# Redesigning a minibinder against a crab glutathione transferase

Target, glutathione transferase from Eubrachyura (possibly one domain of it): MPEYKLTYFNGRGMGELIRWIFLYGKIPFTQERVELSEWPERKKATLGGKLPTLEVDGELLLQSSAIGRYLATKAGLVPQCSWRAAQCDALVDTFKDVLFALFDIV

Starting minibinder, 88 residues: SSKKLKEKVKELEKKIDENDEFLDEFQKDLLKDLAKAISDSNASDESKEKVIDLLIKFVEKVKNPSIDYLFFFLFSEPFSFFIDLLSN

In silico complex, binder last:
């Protein structure tokens, strides 16, 4: 089983969805939580200049949607049928829209 | 605008209740509690309406018979988290 390390901001956003996929699938991982005060400096050393990032045996995967889809596949959450998988992606994207809109009103 | 928001919340509640095949009673109650917390929050009516519209779209997509991705919604803890934030 690959070694997974998730890096994300402390306590917010799409990192929480990814964390829940790990927990649901009972997939062991380590995490590094980046404080908002650390981000300006840490961003300079972060490939792609954004969080989250996922290390898979030391190799980086970027973009929260791609990370989520990869882990969801590992957790058995994504059907093998491409049409049903596309419907799953659409639902996840809609969920992301809801989360961002909720962040705007808190 | 306040009348429009109330109409949208009622529409959302109807969509939630119609989803007997894919939402259990806990998930339905959670979504309704979230809608109430949004409605009661200090945000503008425009911002509240945007979130309610997105929730309607979300619930409509959960009616899709492609059931495997419903496991993503075992992560309803984000909604509980936001209910707590909006209520404080």
């Amino acid at each position: 089983m690959p070694e997974y390390k998730l890096t994300y901001f402390n306590g917010r956003g799409m990192g929480e969805l990814i964390r829940w996929i790990f927990l649901y699938g009972k997939i062991p991982f380590t995490q590094e939580r980046v404080e908002l005060s650390e981000w300006p400096e840490r961003k300079k050393a972060t490939l792609g200049g954004k969080l989250p990032t996922l290390e898979v045996d030391g190799e980086l995967l970027l973009q929260s949607s791609a990370i989520g889809r990869y882990l969801a596949t590992k957790a058995g959450l994504v059907p093998q049928c491409s049409w049903r998988a596309a419907q799953c992606d659409a639902l996840v994207d809609t969920f992301k829209d809801v989360l961002f809109a909720l962040f705007d009103i808190v | 605008s306040s009348k429009k928001l109330k109409e949208k919340v009622k529409e959302l509640e109807k969509k939630i209740d119609e989803n007997d095949e894919f939402l259990d009673e806990f998930q339905k109650d959670l979504l309704k509690d979230l809608a109430k917390a949004i409605s009661d929050s200090n945000a503008s009516d425009e911002s509240k309406e945007k979130v309610i519209d997105l929730l309607i779209k979300f619930v409509e997509k959960v009616k899709n018979p492609s059931i495997d991705y419903l496991f993503f919604f075992l992560f309803s803890e984000p909604f509980s988290f936001f209910i707590d934030l909006l209520s404080n």

The site centers on a largely hydrophobic stretch of target helix, running from L91 through F95, V98 and L102 to I105, with V106 just beyond. Binder helices 2, 3 and 4 gather around it, and the loop between helices 3 and 4 reaches target L77 and P79.

All structures and outcomes here are computed, not measured, and reflect how a structure prediction model rates each interface. Each mutant is built on the incumbent, the best design so far, and compared with it.

## 1. Position 86

The change is L to V at position 86, in binder helix 4, where leucine rests against target I105 and V106. It is expected to reduce affinity, so the starting design stays. The model cannot place this mutant reliably. Perhaps valine is too short to cover the end of the target helix.

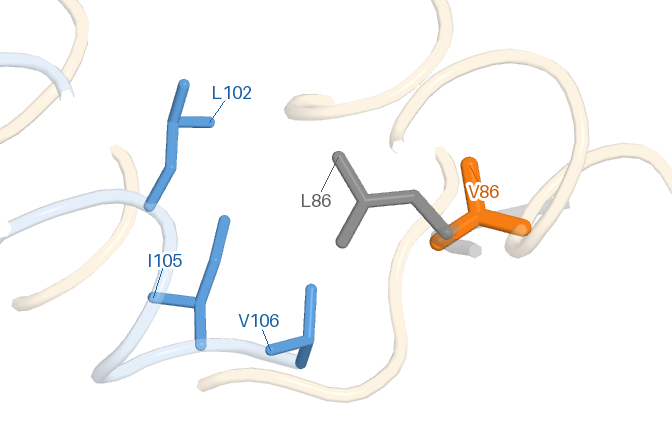
L to V at position 86 near target L102, I105 and V106, with the old side chain gray, the new one orange and target residues blue. These views use one predicted model apiece and draw its polar contacts as dashes; the discussion ignores those that don't recur across predictions.

## 2. Positions 74 and 75

This mutant combines L to P at position 74, a loop site with no lasting target contact, and F to Y at position 75, which touches target L17 from helix 4. The pair is predicted to be helpful and becomes the incumbent. P74 meets target W20, Y75 lies against target F95, and binder Y69 and L70 also gain contacts. Proline may hold the loop in a useful shape, although neither change is tested alone.

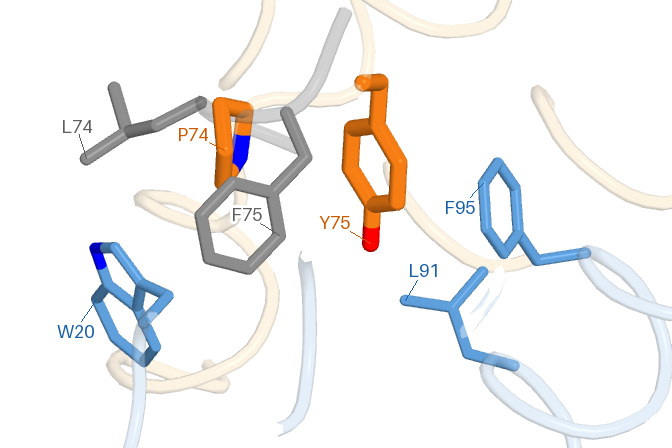
L to P at position 74 and F to Y at position 75, with target W20, L91 and F95.

## 3. Positions 61 and 82

The changes are K to A at position 61 and F to N at position 82. K61, in helix 3, touches target L91 and T94, while F82, in helix 4, sits among target L99, L102, F103 and V106. The pair is expected to hurt badly and is dropped. No dependable pose emerges. Putting a small polar amide into that hydrophobic patch is a plausible cause, but alanine may contribute.

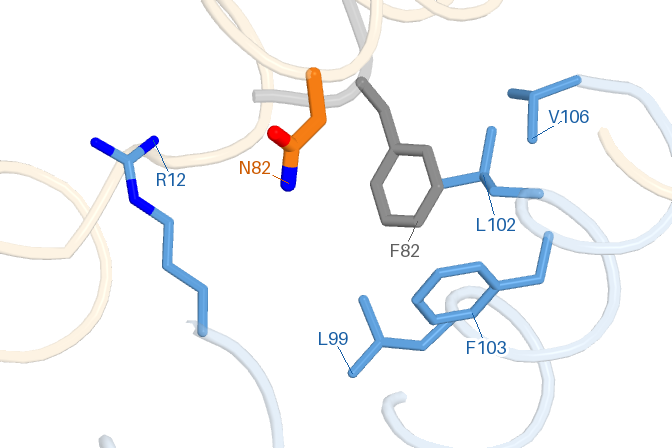
F to N at position 82, with target L99, L102, F103 and V106.

## 4. Positions 47 and 69

S to L at position 47 comes with Y to F at position 69. S47, in helix 3, grazes target I105, and loop residue Y69 contacts target A72, L77 and C88. Affinity is expected to fall sharply, and the incumbent stands. The mutant's placement is uncertain, so contacts cannot show whether the added bulk or the missing hydroxyl matters.

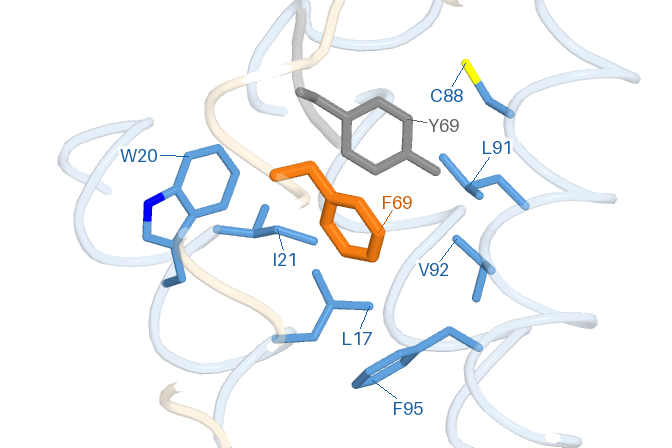
Y to F at position 69, with target residues including L17, W20, C88 and V92.

## 5. Position 73

F to L at position 73 alters a loop residue lying against target L17 and F95. It is predicted to be harmless but brings no gain, so F73 stays. Leucine keeps the L17 contact and loses F95, while binder F81 leaves target R12. A smaller hydrophobic side chain seems sufficient in this version of the loop.

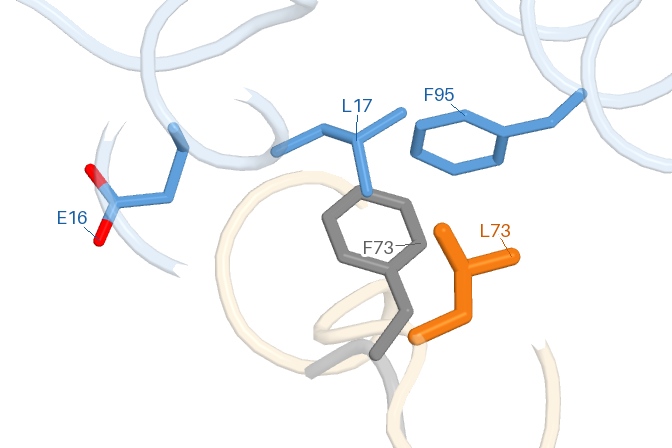
F to L at position 73, with target E16, L17 and F95.

## 6. Position 61

K to Q at position 61 replaces the helix 3 lysine beside target L91 and T94. The change is expected to enhance affinity and is carried forward. Glutamine still leans on L91, and it forms hydrogen bonds to that residue's backbone and to T94. A neutral amide probably suits this partly polar spot better than a charged amine.

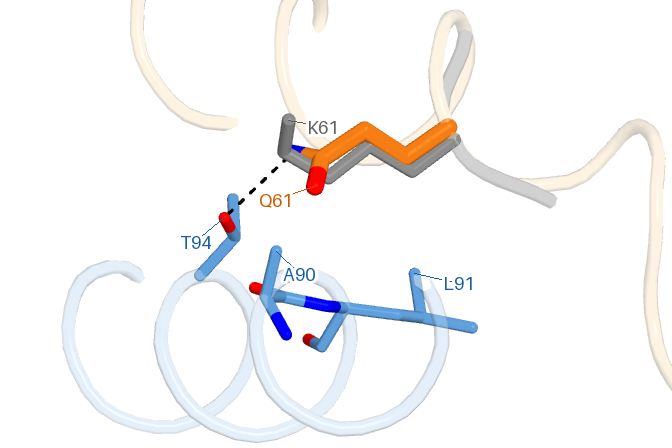
K to Q at position 61, with target A90, L91 and T94.

## 7. Positions 38 and 66

This mutant carries I to Y at position 38 and S to R at position 66. I38, in helix 2, contacts target L102 and I105, while loop residue S66 has no consistent partner in the incumbent. The combination is predicted to be very harmful and is discarded. The model finds no convincing arrangement. Tyrosine may crowd a space that fits isoleucine, though arginine's effect cannot be separated.

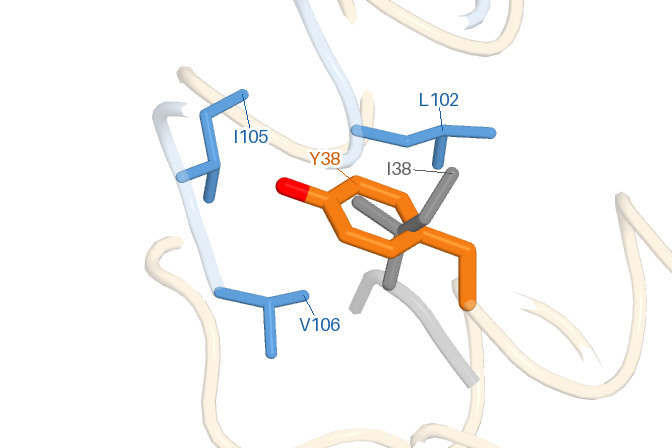
I to Y at position 38, with target L102, I105 and V106.

## 8. Positions 77 and 78

Helix 4 receives E to D at position 77 and P to V at position 78. E77 makes no persistent contact, and P78 touches target F95. The pair is expected to help, and both changes are kept. V78 reaches target E16, F95 and L99, and D77 brushes target R12. Binder L70 and F71 gain target W20 and L17 respectively, while binder L34 eases away from target L102. Valine's broader coverage may explain the gain, but it is not isolated.

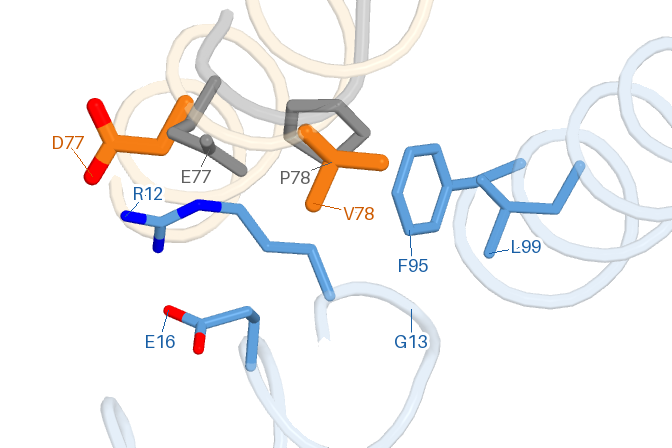
E to D at position 77 and P to V at position 78, with target R12, E16, F95 and L99.

## 9. Position 74

P to H at position 74 replaces the loop proline, now against target L17 and W20. This is expected to reduce affinity, so proline remains. Histidine holds only W20, and binder I67, L70 and F71 lose contacts as Y69 gains others. The loop may rearrange without proline's backbone constraint.

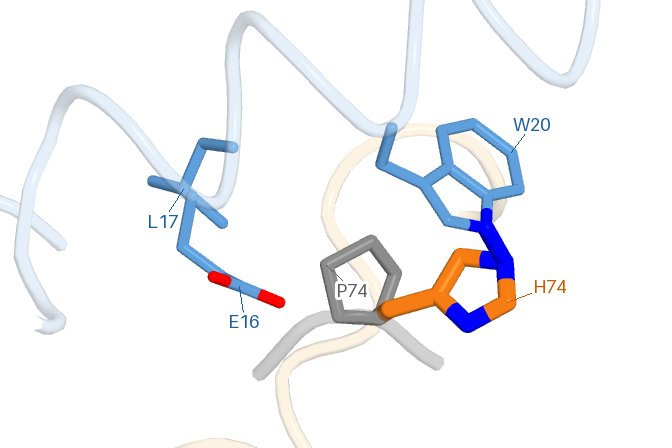
P to H at position 74, with target E16, L17 and W20.

## 10. Positions 74 and 85

P to N at position 74 is paired with L to F at position 85. The proline contacts target L17 and W20, and L85, in helix 4, contacts target V106. The mutant is predicted to be harmful and is set aside. The pose shifts, N74 retains only W20, and F85 finds no stable partner. Loop contacts change much as with histidine, again suggesting a role for proline, although losing V106 may also count.

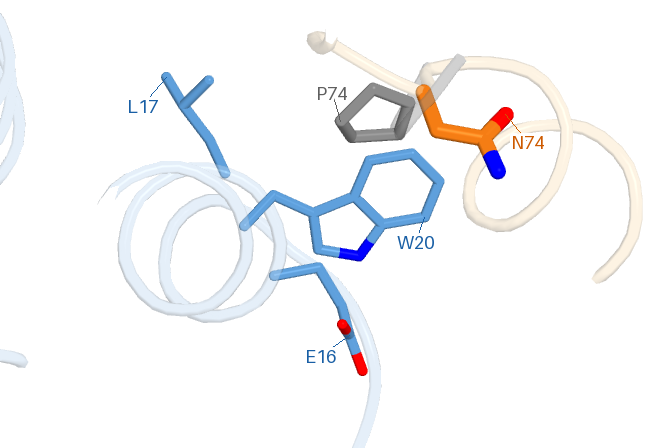
P to N at position 74, with target E16, L17 and W20.

## 11. Positions 54 and 79

The changes are L to M at position 54 and F to Y at position 79. L54, in helix 3, touches target D97 and V98, and F79, in helix 4, covers target F95, V98 and L102. Together they are expected to reduce affinity greatly, and neither is kept. Both new residues retain these partners, and M54 adds target A101, so the local contacts do not explain the drop. Burying a hydroxyl could be costly, as could the contacts lost at binder I67, L70 and F71.

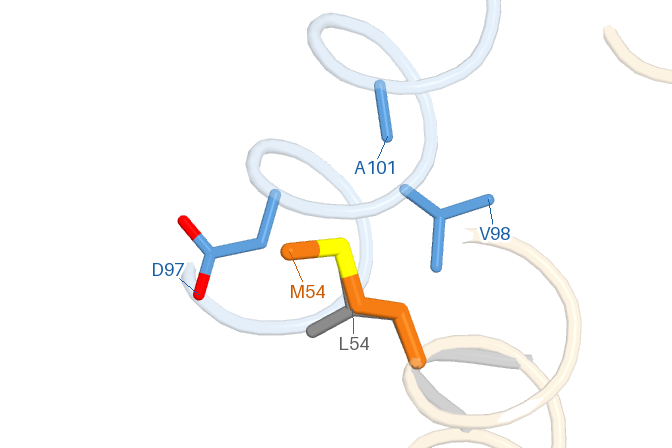
L to M at position 54, with target D97, V98 and A101.

## 12. Position 71

F to M at position 71 alters a loop residue touching target L17. Predicted affinity is about the same, and the incumbent stays. Methionine has no regular target partner. Gains at binder S66 and Y69 may offset this and other losses at L70, P74 and V78.

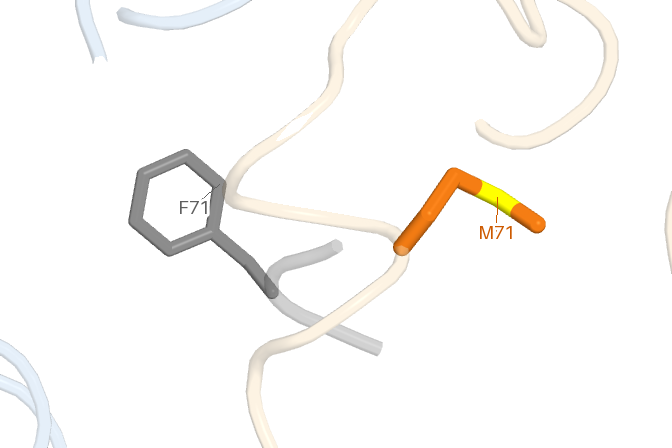
F to M at position 71, with no target residue close enough to be drawn.

## 13. Positions 34 and 51

L to Q at position 34 accompanies V to T at position 51. L34, in helix 2, only skims target L102, while V51, in helix 3, nestles against target A101, L102 and I105. The pair is expected to hurt severely and is rejected. No trustworthy pose results. Both changes bring polar groups to a hydrophobic surface, which could weaken the interface or the binder's own fold.

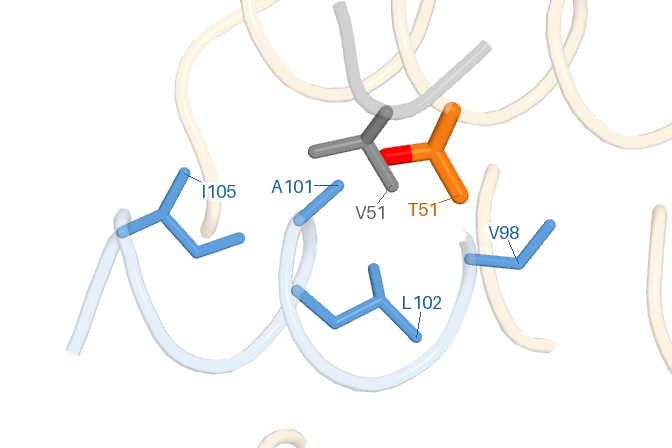
V to T at position 51, with target V98, A101, L102 and I105.

## 14. Position 70

L to F at position 70 replaces a loop leucine contacting target W20, Y24 and L77. It is expected to enhance affinity, giving a new incumbent. The ring lies against target L91 and F95 instead. Binder Y69 gains target L17, I21 and A72, while binder F71 and P74 release L17. The larger side chain may anchor the loop to the central target helix.

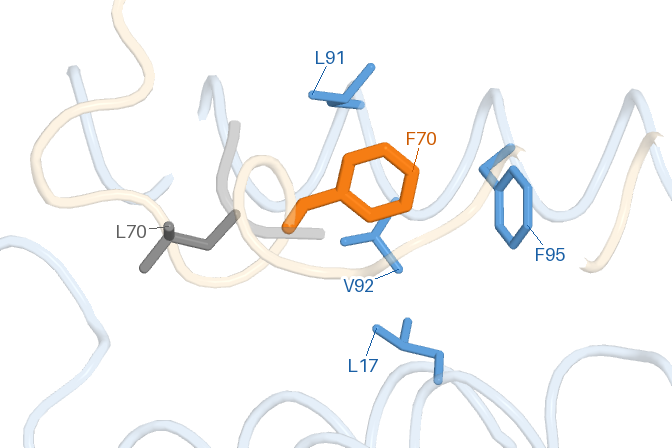
L to F at position 70, with target L17, L91, V92 and F95.

## 15. Position 70

F to N at position 70 exchanges the ring beside target L91 and F95 for an amide. This is predicted to be harmful, so F70 stays. Asparagine makes only glancing contact with target W20, and binder Y69 and F73 lose contacts. Together with the leucine comparison, this suggests that the position benefits from hydrophobic bulk.

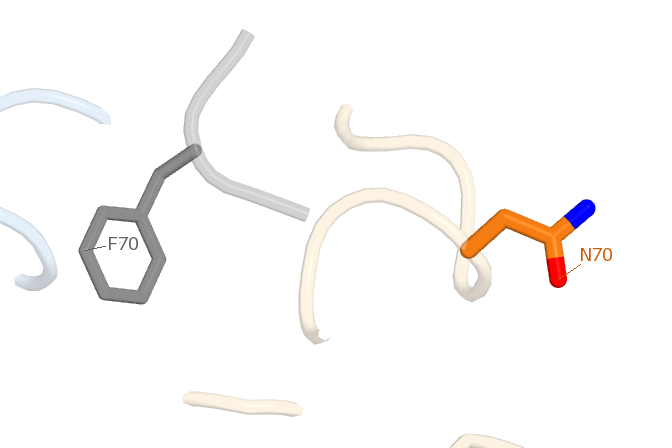
F to N at position 70, with no target residue near enough to show.

## 16. Positions 68 and 73

The loop receives D to A at position 68 and F to L at position 73. D68 touches target C88, and F73 now spans target E16, L17, W20 and F95. The mutant is expected to reduce affinity sharply and is dropped. A68 disengages, L73 keeps only W20, and binder Y69 loses target L17 and I21. The same leucine is tolerated in mutant 5, which casts suspicion on alanine, but F73 has since gained partners and may now matter more.

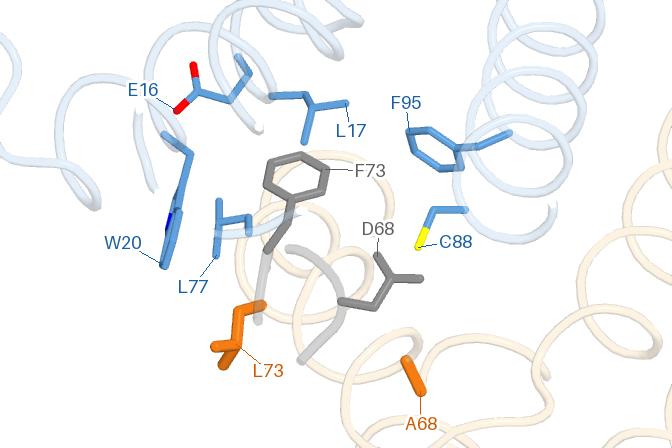
D to A at position 68 and F to L at position 73, with target E16, L17, W20, C88 and F95.

## 17. Position 81

F to D at position 81 alters a helix 4 residue resting against target R12. The change is predicted to be helpful and is kept. Aspartate preserves the contact and adds a salt bridge. Binder D77 and V78 also settle against R12, and binder F79 reaches target L99. Complementary charge probably secures this edge of the interface.

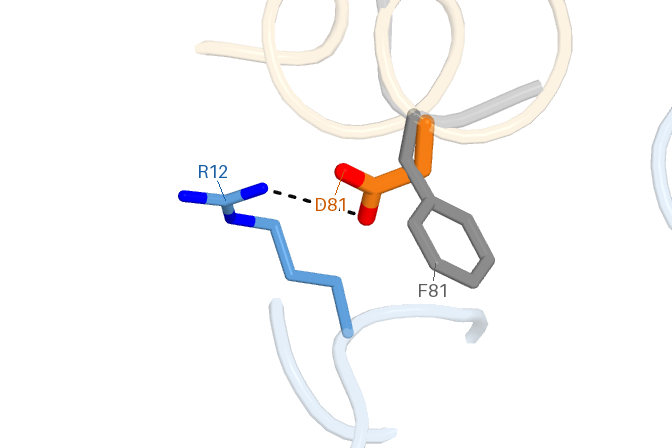
F to D at position 81, with target R12.

## The final design

Mutant 17 is the best overall, with a confidently modelled interface and predicted binding far better than the starting design's. It carries the new residues Q61, F70, P74, Y75, D77, V78 and D81.

Final sequence: SSKKLKEKVKELEKKIDENDEFLDEFQKDLLKDLAKAISDSNASDESKEKVIDLLIKFVEQVKNPSIDYFFFFPYSDVFSDFIDLLSN

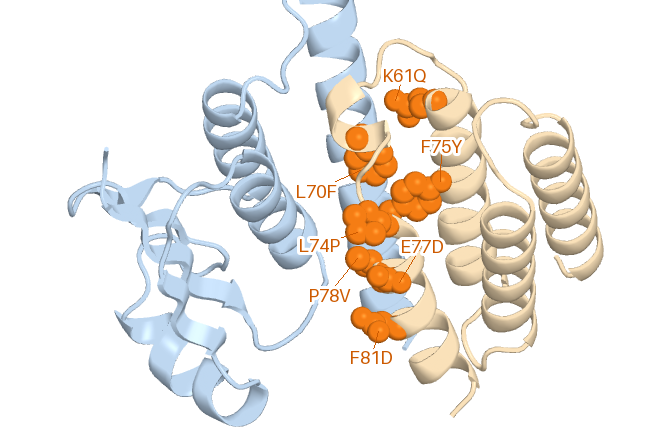
The final complex, with the target pale blue, the binder pale orange and side chains that differ from the start as orange spheres.

## What this target wants

The predictions favor hydrophobic cover along the target from L91 to V106, supplied by binder I38, V51, L54, F58, F79, F82, L85 and L86. They disfavor shortening L86, and mutants that add polarity or bulk to this surface also fare poorly, although that evidence comes from paired changes.

In the binder loop, the model prefers a large hydrophobic ring at 70 and proline at 74, beside target W20. Y75, D77 and V78 belong to favorable pairs, while D68, Y69 and F73 are worth retaining without being individually shown to be essential. Position 71 tolerates methionine.

Polar side chains are favored where the target offers a partner: a neutral amide at binder position 61 for target T94 and the L91 backbone, and an acid at binder position 81 for target R12. The predictions argue against placing them opposite the target's purely hydrophobic patches.